Minibinder design review: the Xanthomonas DUF4189 domain-containing protein

Target sequence: MSQSQAAPQEAPRPTGYWVKTWGAIAMGAGDGWNSLGVTTGKASKSEAEADALRRCSSDGVKDCRIGLTYQNQCAAVAEPQIGGRAYLDGLTNFVAAGSEKAAGDVAMQRCEQDNRAVTGMQCKVIYTACSKAVFKRY

Starting binder sequence: QKNELFGFERAEDLVKWIQAKLARGPLSEEEMEEIEQLGQSFLSSDNKEDIRLILRFFKEQGLPLNV

Modelled complex:
């Protein structure tokens, strides 16, 4: 229905479109540490995953795997630590949510639950980001 | 479309558009999914006024939102 018709109520018309973007997080084991490859703003799921894996493996880490892929959301990583260093046998938590704070809070909660049996462990949110949609006007 | 979603630059226009849909009757499952994605796009934006409006309106109407 065009604006020139004797139309009923003035419902707004779309003024553009959102282009949703992808992010991904990959992790692998380095020598005494965890390698983390992260990316946002990618046009496709496969591009985000490939970029995250490439970044994770850039220092020669060979066991990088995708921990999380997300679209039009935010993400967080919570890492179990002992003495401020990554506890490599622990369970790192990856969470997507609508905000960095929400993702971080849930990731922290899950990390503490999953690693509760580890003496001297403290979880830490080590990464947050968003893969935001971009609005394009007509 | 997987990556593109027609919409509004400002949340107040999305709200008006949703209100017009609600005035016509109950939302279909497809409409609810579309509305959720449109609302989610604002939550990841930098516009705090739009974020607040989306959170309030979606809660008031019982519309789906991942926060």

All structures and binding effects here are computed rather than measured, and may be mistaken.

Trial 1. G7E puts glutamate in the binder's strand, where Gly7 makes backbone hydrogen bonds with target Thr15 and Gly16. As a result, much of the predicted affinity is lost. The variant cannot be placed reliably on the target, perhaps because the paired backbones leave no room for a side chain. The starting sequence remains the working design.

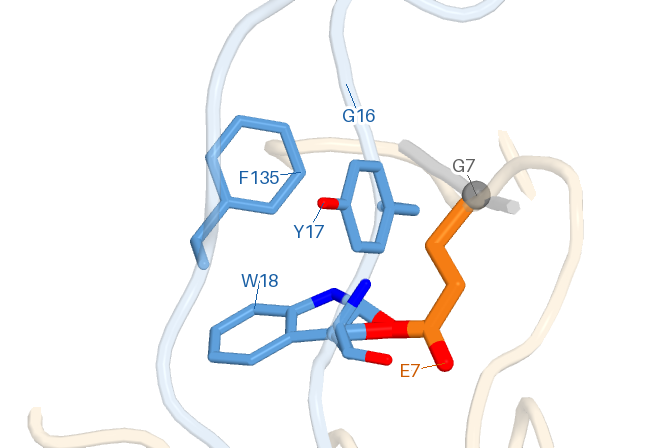
G7E, with the old residue in gray, the new side chain in orange, and target Gly16, Tyr17, Trp18 and Phe135 in blue. Throughout, dashed lines are the polar contacts of just the one model drawn; the text counts only contacts that most of the models share.

Trial 2. Q40R changes a glutamine in the binder's second helix that only grazes target Asn72, Gln73 and Gly98. With it, the binder is predicted to bind about as tightly. Arg40 rests against target Gln73 and the binder's tail gains contacts with target Ala97 and Gly98, but binder Asp46 loses its salt bridge to target Lys132. These changes may cancel, and the mutation is not kept.

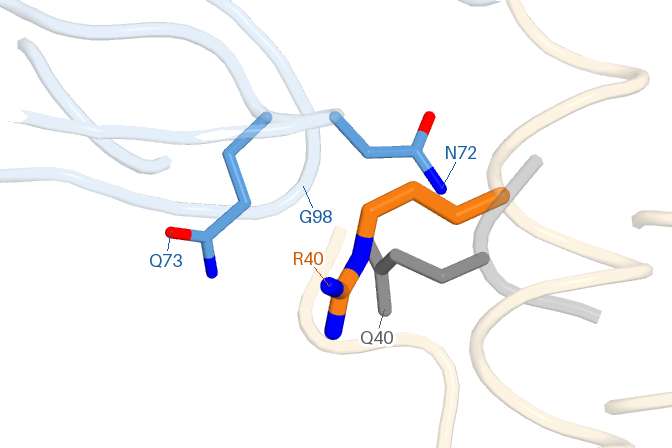
Q40R with target Asn72, Gln73 and Gly98.

Trial 3. F6P replaces a strand phenylalanine that lies against target Tyr138. With proline in place, the modelled binder plausibly binds better. Pro6 meets target Pro14, the backbone of binder Phe8 gains a hydrogen bond to target Trp18, and binder Ala20 reaches target Ala11, while binder Asp13 leaves target Pro12. Proline restricts the backbone and may hold the strand in a shape that suits the target. F6P joins the working design.

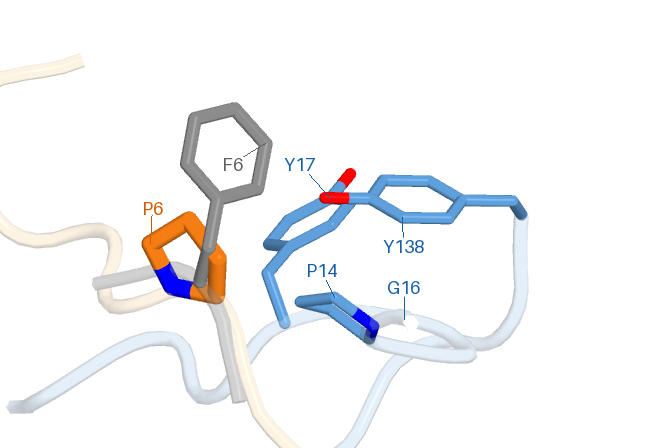
F6P with target Pro14, Gly16, Tyr17 and Tyr138.

Trial 4. G7S places a small polar side chain at the glycine paired with target Thr15 and Gly16. The predicted result is a large loss of binding relative to the working design. No dependable bound structure emerges, and Gly7 stays. Serine is small and neutral, so the trouble here is probably crowding or backbone geometry rather than charge alone.

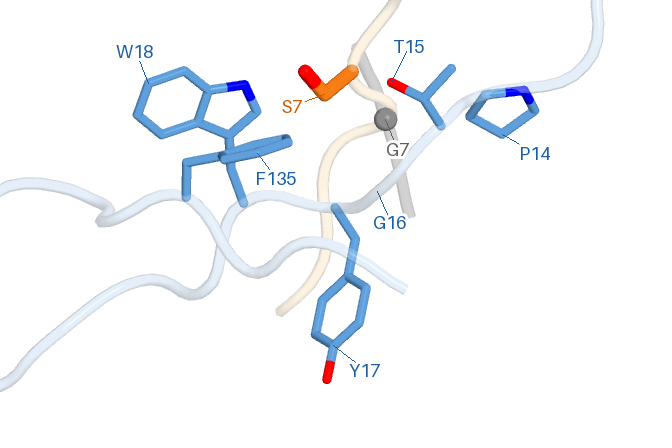
G7S with target Pro14, Thr15, Gly16, Tyr17, Trp18 and Phe135.

Trial 5. G7E is now made beside binder Pro6, replacing the same backbone partner of target Thr15 and Gly16. Computed affinity falls far below that of the working design. The binding arrangement is again uncertain, so the neighboring proline does not appear to make room for glutamate. The mutation is dropped.

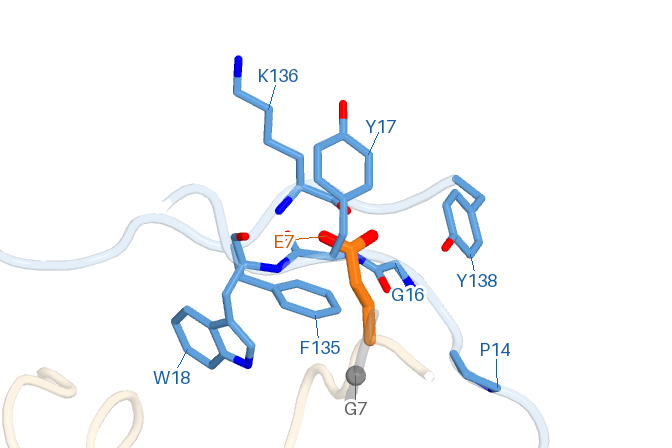
G7E laid onto the earlier design's pose, with target residues including Gly16, Tyr17, Trp18 and Phe135.

Trial 6. N66Q lengthens a residue in the binder's tail that, in the working design, brushes target Gln73, Ala97 and Gly98. This does essentially nothing to predicted binding. Gln66 hydrogen-bonds to target Gln73 and pairs its backbone with target Gly98, while binder Gln37 loses its hydrogen bond to target Lys20. Bonds from a presumably mobile tail may be worth little, and Asn66 stays.

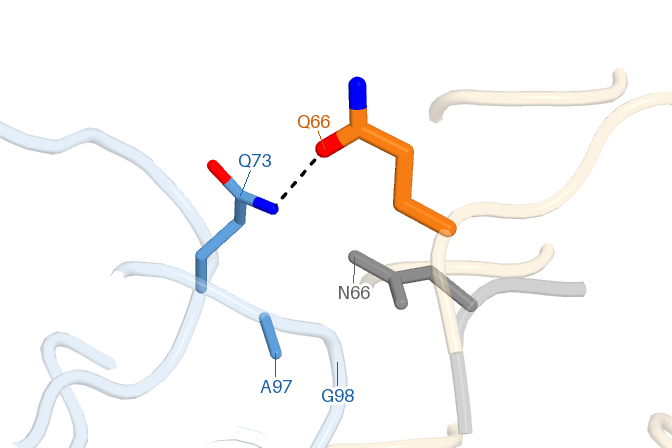
N66Q with target Gln73, Ala97 and Gly98.

Trial 7. F8M alters the loop just after the binder's strand, where Phe8 lies along target Pro12, Arg13 and Pro14 and bonds through its backbone to target Trp18. As a result, predicted affinity drops sharply. The variant has no trustworthy placement on the target. Aromatic rings stack well against prolines, and flexible methionine probably cannot supply that flat surface. Phe8 is retained.

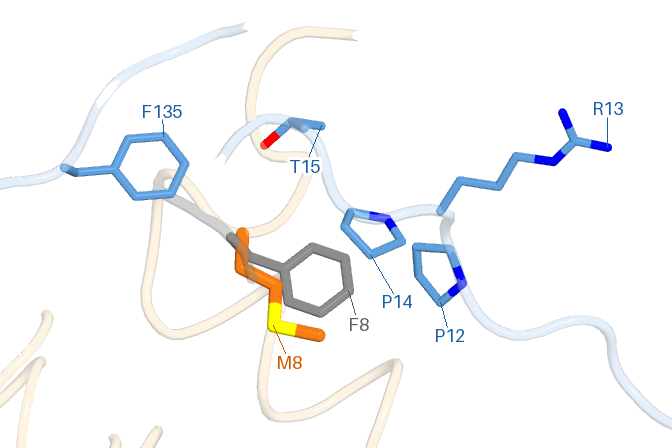
F8M laid onto the earlier design's pose, with target Pro12, Arg13, Pro14, Thr15 and Phe135.

Trial 8. R24G removes a side chain in the binder's first helix that has only marginal contact with target Gln9. With it, the binder is expected to bind about as tightly. Gly24 makes no lasting contact with the target, which suggests that this peripheral position contributes little. The working design is unchanged.

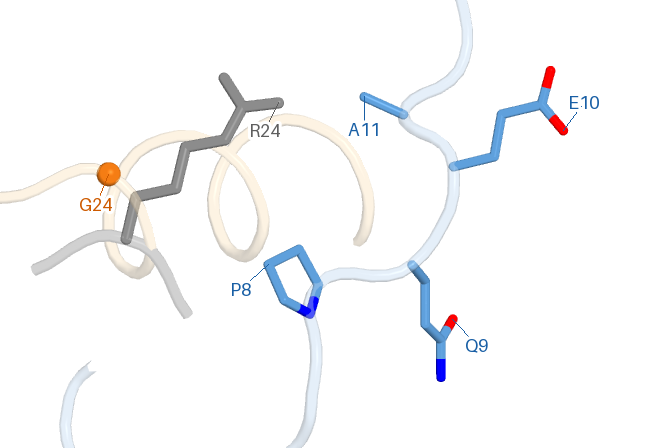
R24G with target Pro8, Gln9, Glu10 and Ala11.

Trial 9. Q40N shortens the second-helix glutamine, which in the working design just reaches target Asn72 and Gly98. With asparagine in place, the modelled binder plausibly binds worse. Asn40 has no persistent target contact. Glutamine and arginine are both longer and more at home in a helix, so either lost reach or a less stable helix could be responsible. Gln40 stays.

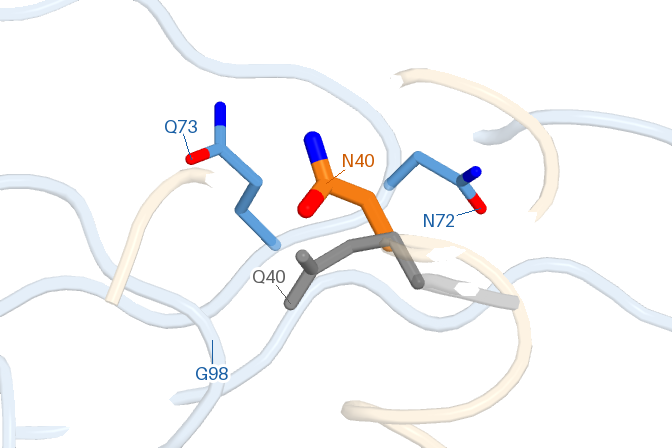
Q40N with target Asn72, Gln73 and Gly98.

Trial 10. F8I puts a branched aliphatic residue in place of the ring that covers target Pro12, Arg13 and Pro14. The predicted result is a large loss relative to the working design. No reliable complex is obtained, and the mutation is dropped. Taken with methionine, isoleucine suggests that hydrophobicity is not enough here and that the ring's shape matters.

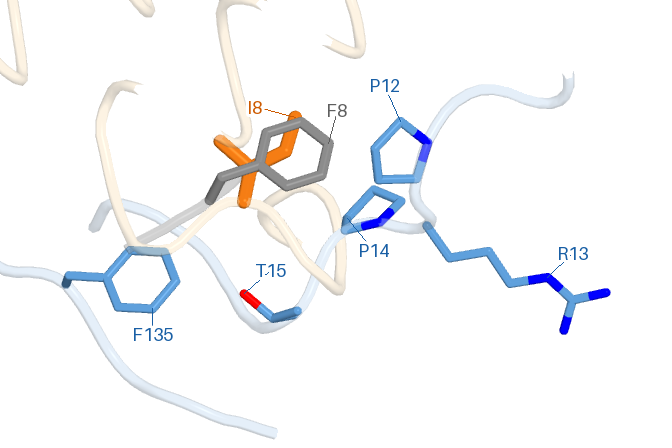
F8I laid onto the earlier design's pose, with target Pro12, Arg13, Pro14, Thr15 and Phe135.

Trial 11. W17V replaces a tryptophan in the binder's first helix that leans on target Pro12. Computed affinity is diminished versus the working design. Val17 still touches that proline, but binder Ala20 loses target Ala11, and binder Ser41 loses its hydrogen bond to target Asn72. These indirect effects suggest that the large ring helps position both helices. Trp17 is retained.

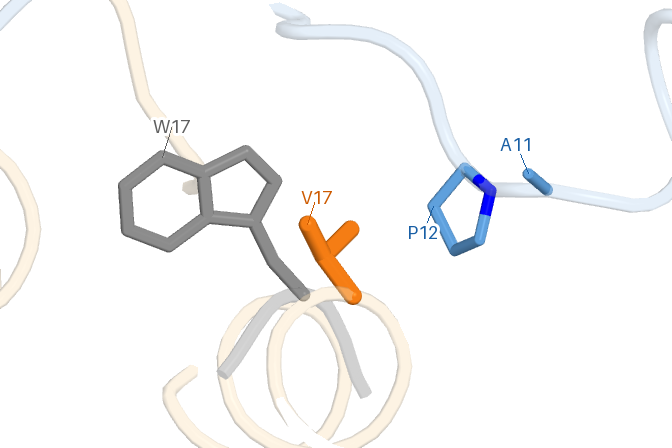
W17V with target Ala11 and Pro12.

Trial 12. N3H changes a binder loop asparagine that pairs its backbone with target Lys20 and hydrogen-bonds to target Gln71 and the backbone of target Ala43. The effect on predicted binding is essentially nil. His3 holds no steady contact, and binder Leu5, Gln37 and Ser41 lose hydrogen bonds to the target, while binder Asp13 regains target Pro12. The contacts do not explain why these losses are tolerated. Asn3 stays.

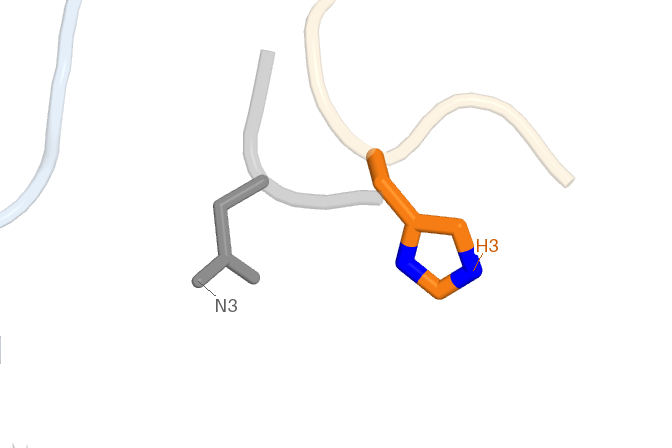
N3H, with the old binder laid onto the new pose and no target residue near enough to draw.

Trial 13. S41N enlarges a second-helix serine that sits against target Trp18 and hydrogen-bonds to target Asn72. As a result, predicted affinity is neither gained nor lost. Asn41 keeps both interactions, although binder Ala20 slips off target Ala11. One small polar residue seems to stand in for the other, and the mutation is not carried forward.

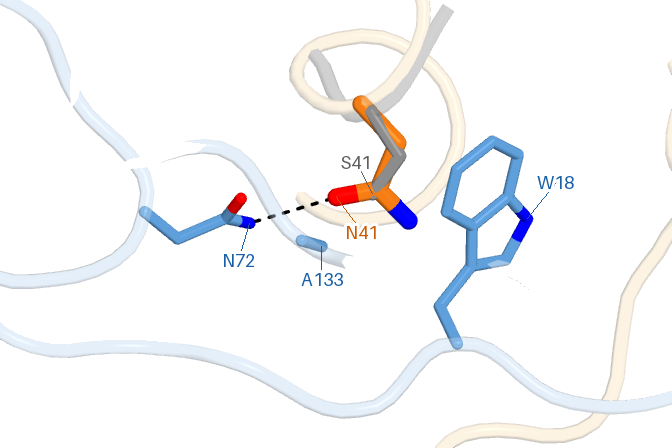
S41N with target Trp18, Asn72 and Ala133.

Trial 14. S44V replaces a serine farther along the same helix that touches target Lys132. With it, the binder is predicted to bind far more tightly. Val44 contacts target Gln73 and Cys130 as well as Lys132, and binder Gln40 settles against target Asn72, hydrogen-bonding to the backbones of that residue and target Gly98. Valine probably fills space that serine leaves open and helps seat the helix. S44V joins the working design.

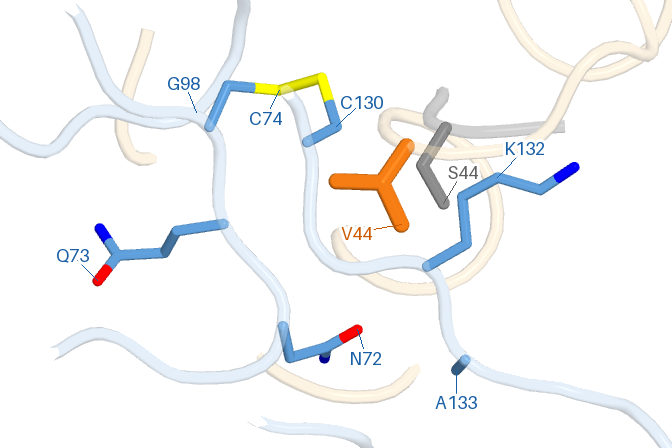
S44V with target Asn72, Gln73, Cys74, Gly98, Cys130, Lys132 and Ala133.

Trial 15. S41I puts isoleucine at the serine that touches target Trp18 and bonds to target Asn72. With it in place, the modelled binder plausibly binds better. Ile41 gives up the hydrogen bond and spans target Trp18 and Ala133. Binder Asn3 and Gln40 lose their bonds to target Ala43 and Gly98, respectively, and binder Val44 leaves target Cys130. Burying more nonpolar surface likely outweighs these losses, a benefit that asparagine would not offer. S41I is carried forward.

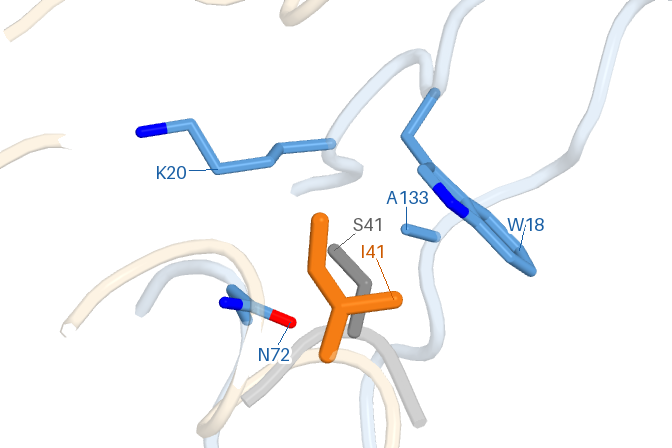
S41I with target Trp18, Lys20, Asn72 and Ala133.

Trial 16. L5V shortens a strand residue whose backbone pairs with target Trp18. The predicted result is parity with the working design. Val5 preserves the pairing, and binder Asn3, Trp17 and Asp46 add contacts with target Ala43, Pro12 and Lys132, respectively. This position seems to act mainly through its backbone, which either residue supplies. Leu5 stays.

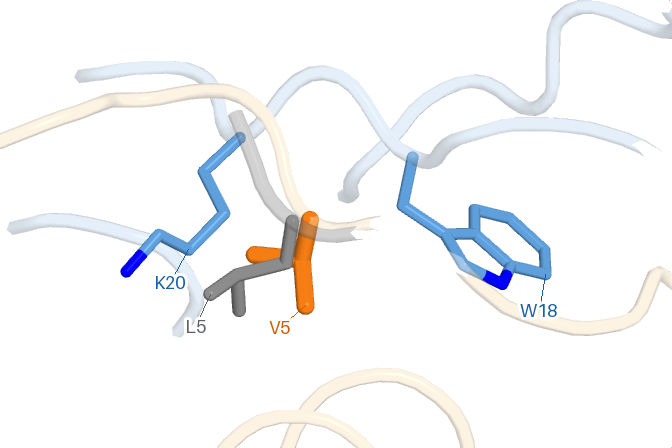
L5V with target Trp18 and Lys20.

The best design overall carries F6P, S41I and S44V. It is predicted to bind far better than the start, and its interface is modelled with confidence.

Final binder sequence: QKNELPGFERAEDLVKWIQAKLARGPLSEEEMEEIEQLGQIFLVSDNKEDIRLILRFFKEQGLPLNV

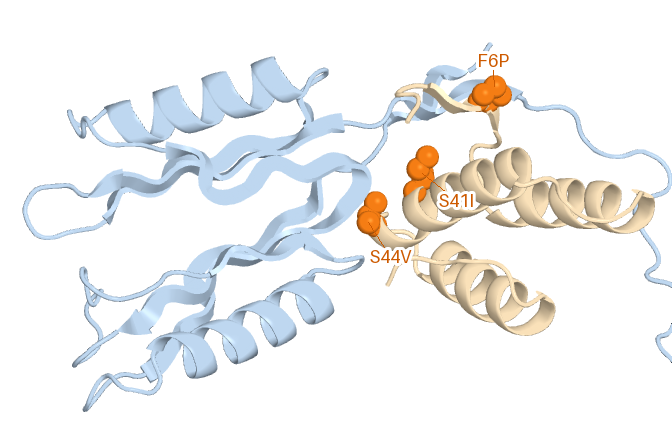
The whole final complex, with the target in pale blue, the binder in pale orange and the side chains changed by F6P, S41I and S44V as orange spheres.

The predictions favor a binder whose short strand pairs with target Thr15, Gly16 and Trp18. Binder position 7 appears to need glycine, and position 8 does best with a phenylalanine ring against target Pro12 through Pro14. Proline is preferred to phenylalanine at binder position 6, while position 5 accepts leucine or valine. In the first helix, bulky tryptophan is favored over valine at position 17.

On the binder's second helix, the predictions favor branched nonpolar side chains: isoleucine at 41 against target Trp18 and Ala133, and valine at 44 against target Gln73 and Lys132. A long polar residue, glutamine or arginine, suits binder position 40. Salt bridges from binder Glu9 to target Arg137 and from binder Asp46 to target Lys132 appear in the final model, though neither is tested directly. The changes to avoid are adding a side chain at binder position 7, replacing the ring at 8 with an aliphatic group, and shrinking 17 or 40. The substitutions tried at binder positions 3, 24 and 66 make little predicted difference, even where they add hydrogen bonds.